# Fitting a nanobody to the helices of FlgN

A helical surface that mixes oily and acidic side chains poses a chemical problem: a binder must cover the hydrophobic parts without cutting the charges off from water or hydrogen-bond partners. Here that surface belongs to the flagellar protein FlgN from Legionella, and the binder is a nanobody. All structures, and every rise, fall or tie in binding, are computed rather than measured.

Target: MAKNNTWYGLNLLPIYVEIVESQLEAAHAQLEKLQAAESQIEGIDPRTLMRLNKLYSSQKMDNWVFFDQCKQWRNSNPNTEQLRLIAYVEKNAAQLDLISRQILVLIESLQQKRRQEMADTGFDWLLKTFSGKSR

Starting nanobody: EVQLVESGGGLVQAGGSLRLFCAASGFTVEGNNIAWLRQAPGKRREWVALISAKGNLFYADSVKDRFTISRDNAKNTVSLQMNSLKPEDTAIYFCARLRGGRFDLWGQGTQVTVSS

Predicted starting complex, target first:
């Protein structure tokens, strides 16, 4: 494993605290927005769902990086405050992984509901076309 | 298309100064974590400086007090002012975006050579 190219010393720990906090805050906000959208499925932009799926799939795939980095820091003789911050990054990364997975499940559910609504709308359109000869 | 492009590298005498620029396209440097890294011949790539999405500045111990990272949102660039240069600062310098705990976008690099 080429961990030397991606492994960084304890002096980057505060950066990772800031990053994981920001990403978790954004994920919480996104989950709330998607949950609110469940009752308004026809207003959901399919391209937005695709973009979000790509974003959170990438986040989920890369989340191990936080844990690998923290493992390396724990082996670098950290002081008490650094140990506290390492634990904080680990906790928030675990929450970020959980919320990212929740977001992805919800996106799939919304995509399925959107496909079902479009199929139903298409059927209604076909019925109107055949019965009324409208076009 | 998202890109980072470095410029400003060159040959400089020890004790001299040089300013590197990193231009972003397809996204804004504002609100993103942008770093400078470097790789000397036969050595592993190492982190040098970072400006966070919030505007906080971070430096490797080896360059602290000699290098200054800054961001110009109007020009969509990040720059690295390098003062009191030493031969050991000789390397290819890369700018990169830090997202999700990894550097996910890299420039092609610019050579800095410090002669003694």
């Amino acid at each position: 494993m080429a961990k030397n190219n991606t492994w960084y010393g304890l002096n980057l720990l505060p950066i990772y605290v800031e990053i994981v906090e920001s990403q978790l805050e954004a994920a919480h906000a996104q989950l709330e927005k998607l949950q609110a959208a469940e009752s308004q499925i026809e207003g959901i932009d399919p391209r937005t769902l695709m973009r979000l799926n790509k974003l959170y799939s990438s986040q989920k795939m890369d989340n191990w990086v936080f844990f690998d980095q923290c493992k390396q820091w724990r082996n670098s003789n950290p002081n008490t405050e650094q140990l506290r911050l390492i634990a904080y990054v680990e906790k928030n990364a675990a929450q970020l992984d959980l919320i990212s997975r929740q977001i992805l499940v919800l996106i799939e559910s919304l995509q399925q509901k959107r496909r079902q609504e479009m199929a139903d709308t298409g059927f209604d359109w076909l019925l109107k076309t055949f019965s009324g000869k409208s076009r | 298309e998202v890109q980072l492009v470095e410029s400003g590298g060159g040959l400089v005498q020890a004790g001299g100064s040089l300013r590197l620029f990193c231009a972003a396209s397809g996204f804004t440097v504002e609100g993103n974590n942008i770093a400078w890294l470097r790789q000397a011949p036969g050595k592993r790539r190492e982190w040098v400086a970072l400006i966070s999405a919030k505007g906080n500045l971070f430096y490797a111990d080896s360059v602290k007090d000699r290098f200054t990272i800054s961001r110009d949102n109007a020009k969509n660039t990040v720059s690295l002012q390098m003062n009191s240069l030493k031969p050991e600062d000789t390397a290819i310098y890369f700018c990169a975006r830090l997202r999700g705990g990894r550097f996910d976008l890299w420039g092609q690099g610019t050579q800095v050579t410090v002669s003694s």

Numbering runs sequentially along each chain, with no antibody scheme.

## F103I

In the binder's CDR3 loop, F103 rests against target Y8. If we introduce F103I, does predicted binding go down?

Prediction: Yes, it drops sharply. No reliable pose emerges, so contacts cannot explain the loss, though isoleucine may be a poor substitute for a flat ring against tyrosine.

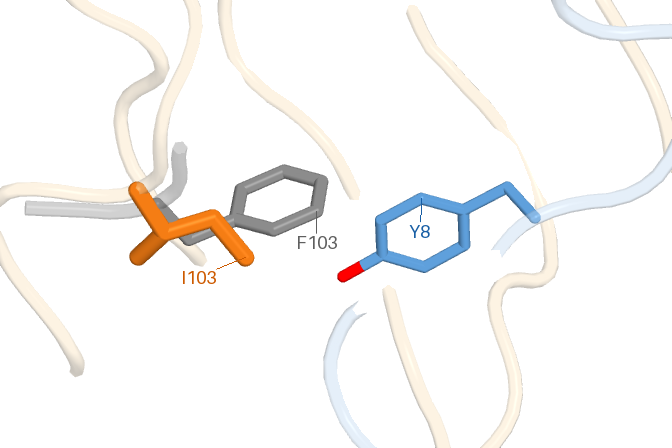
F103I overlaid on the earlier pose near target Y8, with the old side chain gray, the new one orange and target residues blue. Throughout, dashed lines are the polar contacts of just the one model drawn; some don't hold up in repeat predictions, and the text doesn't count them.

## G101S

Binder G101, also in CDR3, hydrogen-bonds through its backbone to target Y16. Which better describes G101S: a stronger predicted binder than the starting design, or a weaker one?

Prediction: A weaker one. Its placement is uncertain, but a hydroxyl may be unwelcome among the nearby hydrophobic side chains.

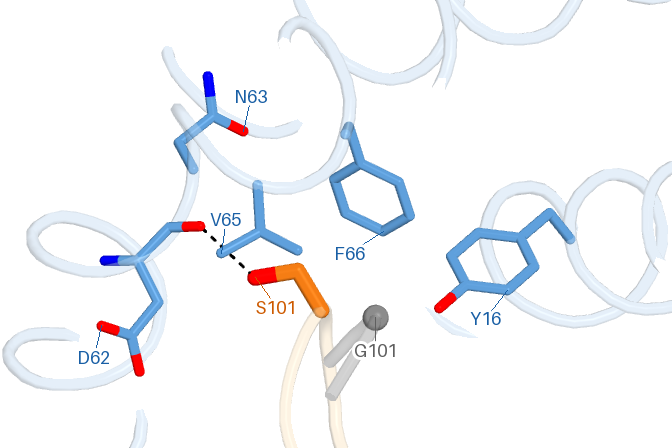
G101S with target Y16, D62, V65 and F66.

## G101D

Aspartate now replaces the same glycine, the partner of target Y16. Can you tell whether G101D gives FlgN a stronger predicted partner?

Prediction: No, a far weaker one. Again there is no dependable pose. A negative charge near target D62 is a plausible cause.

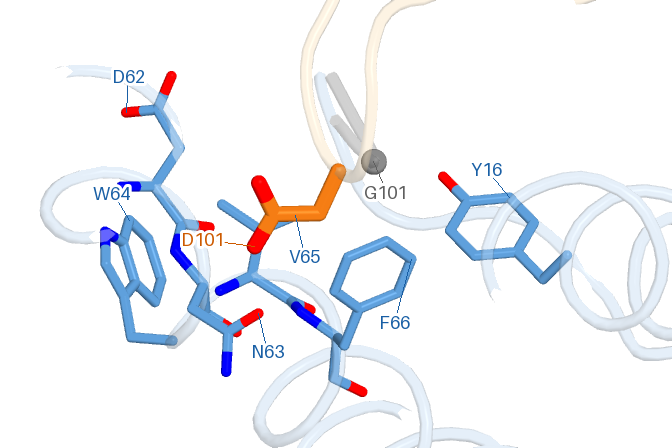
G101D overlaid on the earlier pose, among target Y16, D62, V65 and F66.

## N56L

In CDR2, binder N56 hydrogen-bonds to target E18. Is N56L expected to improve binding, or is it a liability?

Prediction: It's a liability, and the starting design stays. Leucine touches E18 but cannot hydrogen-bond through its side chain, which probably leaves the carboxylate less well satisfied.

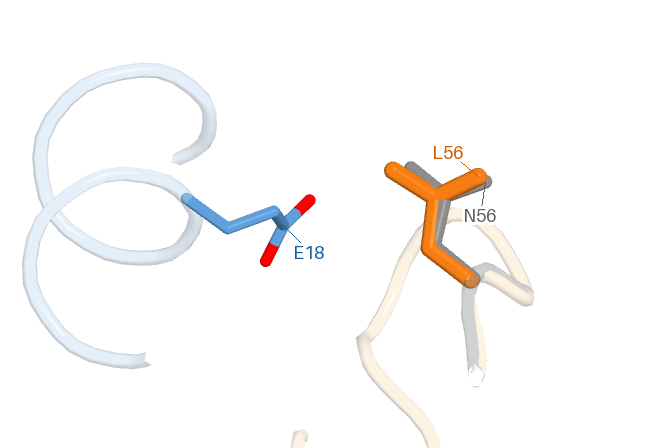
N56L beside target E18, with the old binder overlaid on the new pose.

## A53V+N56M+G101P

Binder A53 in CDR2 has no lasting target contact, while N56 bonds to target E18 and G101 to target Y16. Is A53V+N56M+G101P a predicted gain in affinity?

Prediction: Yes, affinity improves, making this the best design so far. The pose shifts, and P101 keeps the backbone bond while nestling against target Y16, D62, V65 and F66. V53 has no steady contact, M56 only grazes E18, and binder S52 loses its bond to E18. Proline may fill a hydrophobic hollow and stiffen the loop, but the three mutations arrive together, so none can claim the credit.

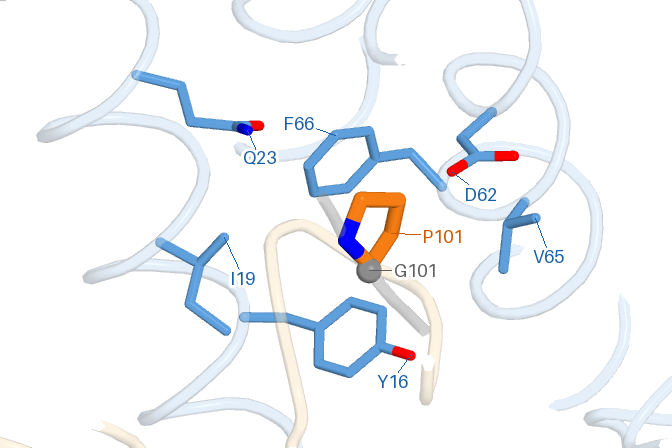
G101P among target Y16, I19, D62, V65 and F66.

## F58P

Binder F58 in CDR2 lies against target I15. If we add F58P, does modelled binding fall?

Prediction: No, it rises, and the mutation is kept. P58 touches both L12 and I15 of the target, binder M56 now reaches target P14 and I15, and S52 regains its bond to E18. The smaller ring may let CDR2 settle closer to the helix.

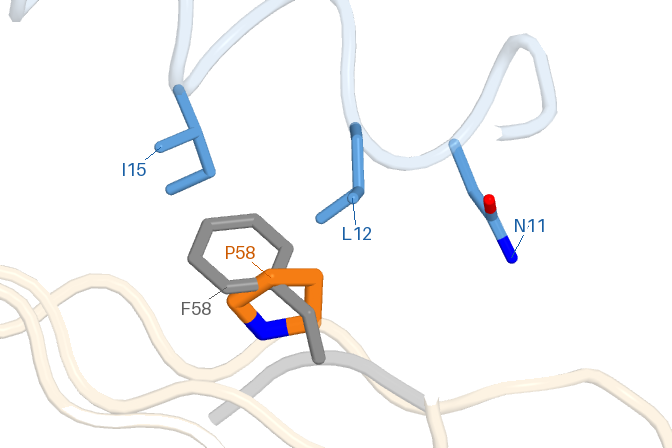
F58P beside target N11, L12 and I15.

## R102K

Binder R102 in CDR3 touches target D62 and forms a salt bridge with it. Would you expect R102K to bind more strongly than the best design so far, or more weakly?

Prediction: Neither; it binds about equally, and arginine stays. Lysine keeps the salt bridge and adds contact with target V65, apparently doing much the same job.

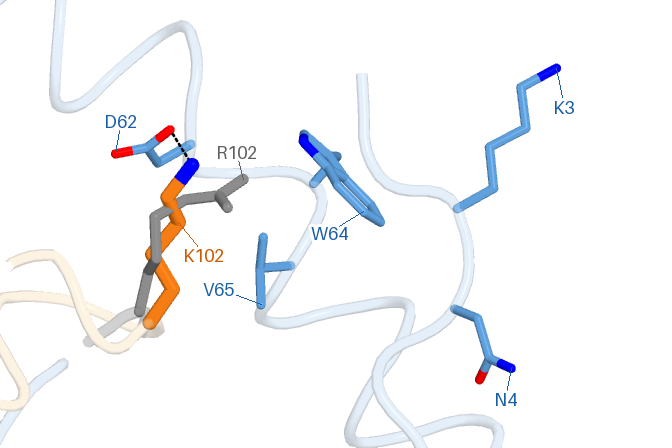
R102K near target D62, W64 and V65.

## N33V

In CDR1, binder N33 only brushes target E18 and I19. Can you work out whether N33V gives the target a stronger predicted partner?

Prediction: Yes, a stronger partner, and the mutation carries forward. V33 sits against I19, and the backbones of binder V53 and K54 gain hydrogen bonds to E18, although binder Y59 loses its backbone bond to target N11. Valine likely suits the oily I19 better than an amide does.

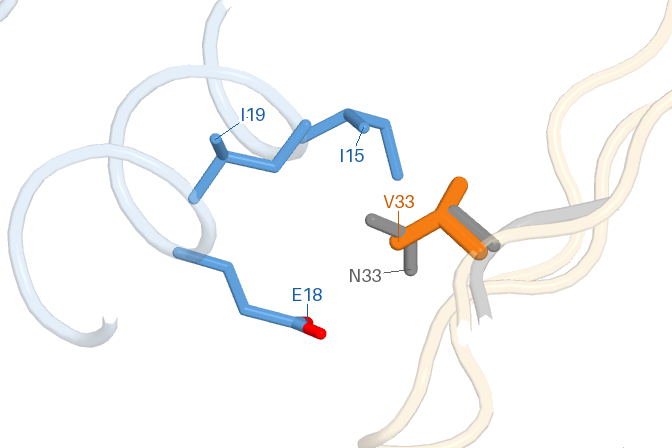
N33V with target I15, E18 and I19.

## F103G

Binder F103 still leans on target Y8, and glycine removes its side chain entirely. Does F103G help computed binding, or hurt it?

Prediction: It hurts, so phenylalanine stays. G103 has no stable contact, binder V33 loses target I19, and framework W47 loses Y8. Binder L37 and W47 pick up target W7, and K54 forms a salt bridge with target E21, but these gains seem not to replace the lost packing.

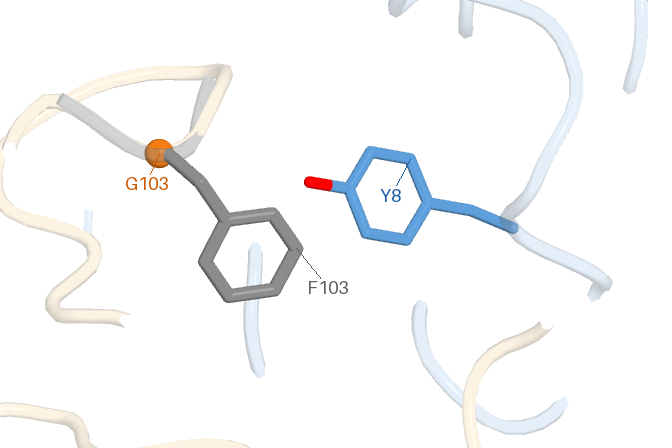
F103G beside target Y8.

## L50Y+S52V+P101T

In CDR2, binder L50 touches target I15 and S52 bonds to target E18. In CDR3, P101 bonds to target Y16 and contacts D62, V65 and F66. Does L50Y+S52V+P101T raise predicted affinity?

Prediction: No, it greatly reduces affinity, and the variant is dropped. No trustworthy pose remains. Added bulk, a lost hydroxyl or a looser loop could each contribute, and their effects cannot be separated here.

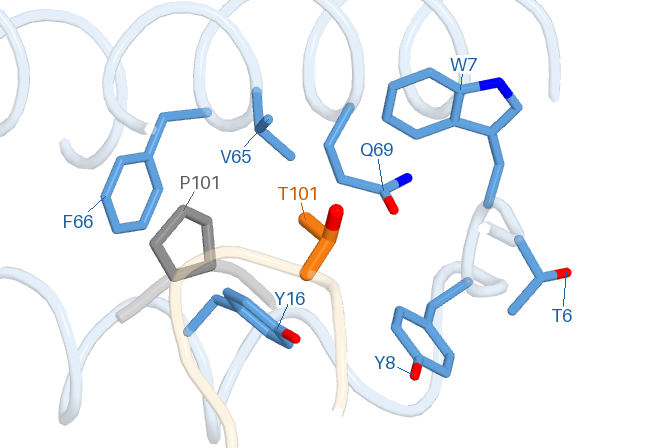
P101T with target Y8, Y16, V65 and F66.

## S52T

Binder S52 hydrogen-bonds to target E18, and threonine keeps a hydroxyl while adding a methyl group. If we introduce S52T, does predicted binding go down?

Prediction: Yes, steeply, so serine stays. T52 keeps the bond and presses against target I15 and E18, while binder L50 moves from I15 to target L12. The branched side chain may crowd this spot, so preserving a hydrogen bond is not enough.

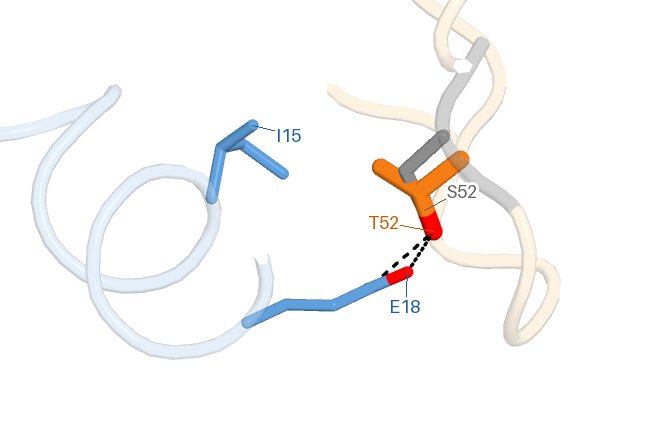
S52T beside target I15 and E18.

## L50R

Binder L50 covers target I15. Is L50R a stronger or a weaker predicted binder than the best design so far?

Prediction: A much weaker one, and leucine remains. With no convincing pose, the reason is conjecture: a long, charged side chain is probably costly to bury against a hydrophobic helix face.

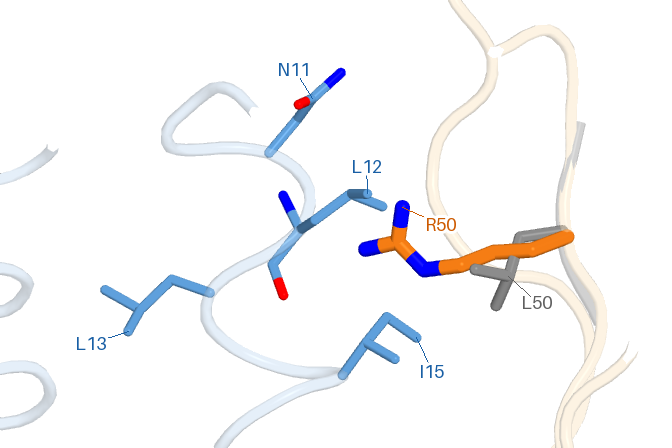
L50R overlaid on the earlier pose, near target N11, L12 and I15.

## R102L

Leucine removes the charge with which binder R102 pairs with target D62. Can you judge whether R102L makes a stronger predicted partner?

Prediction: No, a roughly equivalent one, and it is not adopted. L102 lies against target D62 and V65 without a salt bridge, suggesting that packing can stand in for the charge pair.

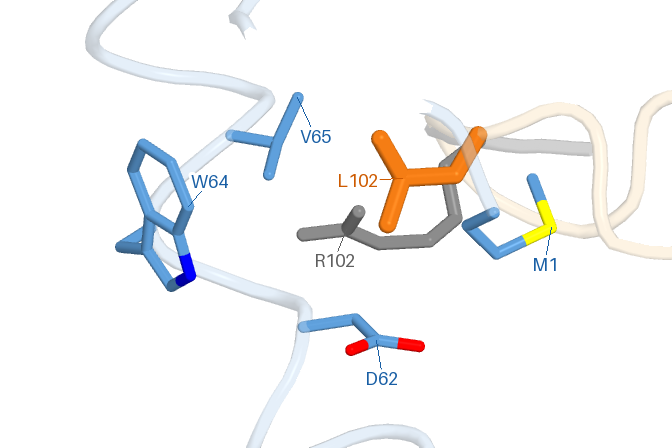
R102L near target D62, W64 and V65.

## R102I

Isoleucine, branched close to the backbone, now replaces the arginine that pairs with target D62. Is R102I a predicted improvement, or a liability?

Prediction: Neither; it's about neutral, and arginine stays. I102 also touches target D62 and V65, so this position seems tolerant of shape.

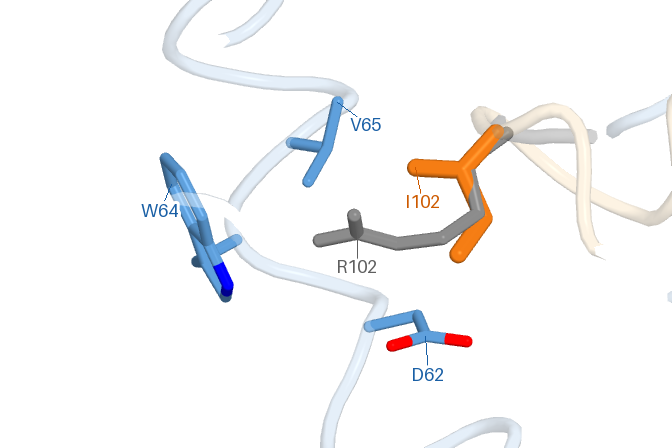
R102I with target D62, W64 and V65.

## R102M

Methionine is flexible like binder R102 but cannot form its salt bridge to target D62. Is R102M expected to gain affinity?

Prediction: No, affinity is essentially unchanged, and arginine is retained. M102 contacts target N4, D62 and V65, but the extra reach brings no evident benefit.

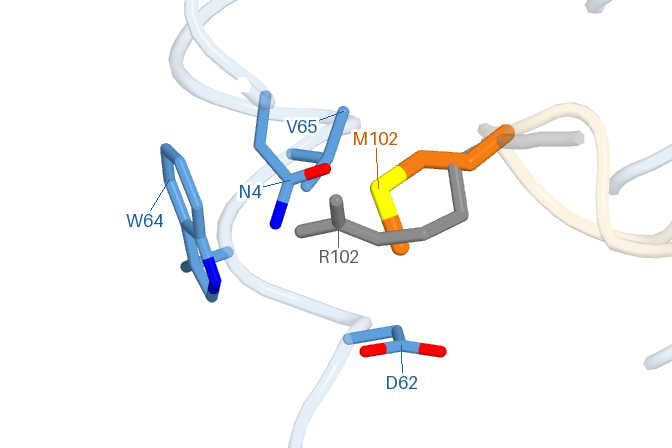
R102M among target N4, D62, W64 and V65.

## The design with N33V+A53V+N56M+F58P+G101P

The best design overall carries these five mutations. It is predicted to bind far better than the start, with a confidently modelled interface.

Final nanobody: EVQLVESGGGLVQAGGSLRLFCAASGFTVEGNVIAWLRQAPGKRREWVALISVKGMLPYADSVKDRFTISRDNAKNTVSLQMNSLKPEDTAIYFCARLRGPRFDLWGQGTQVTVSS

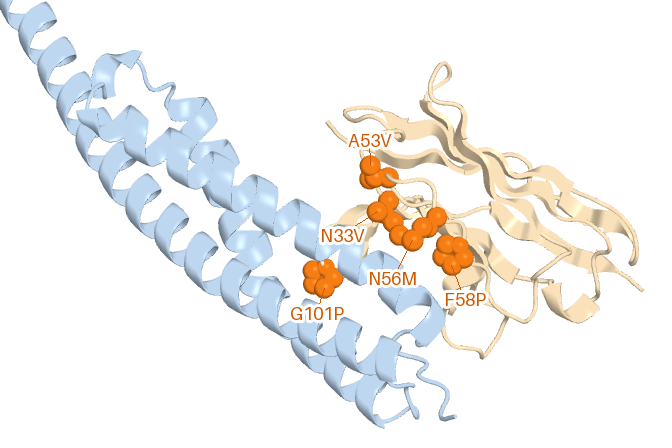
The final complex, with the target pale blue, the binder pale orange and the side chains that differ from the start as orange spheres.

## What FlgN wants from a binder

The predictions favor modestly sized hydrophobic side chains over target L12, P14, I15 and I19, supplied by binder V33, L50, M56 and P58. Beside them, target E18 takes hydrogen bonds from the small S52 and the backbone at binder positions 53 and 54.

In CDR3, they favor aromatic F103 against target Y8. Proline at 101 fits against target Y16, V65 and F66, although its benefit appears only alongside other mutations. Position 102 is permissive, with positive and hydrophobic side chains faring alike.

The predictions argue against serine or aspartate at 101, losing the ring at 103, branching at 52, arginine at 50 and, at least in the starting design, leucine at 56.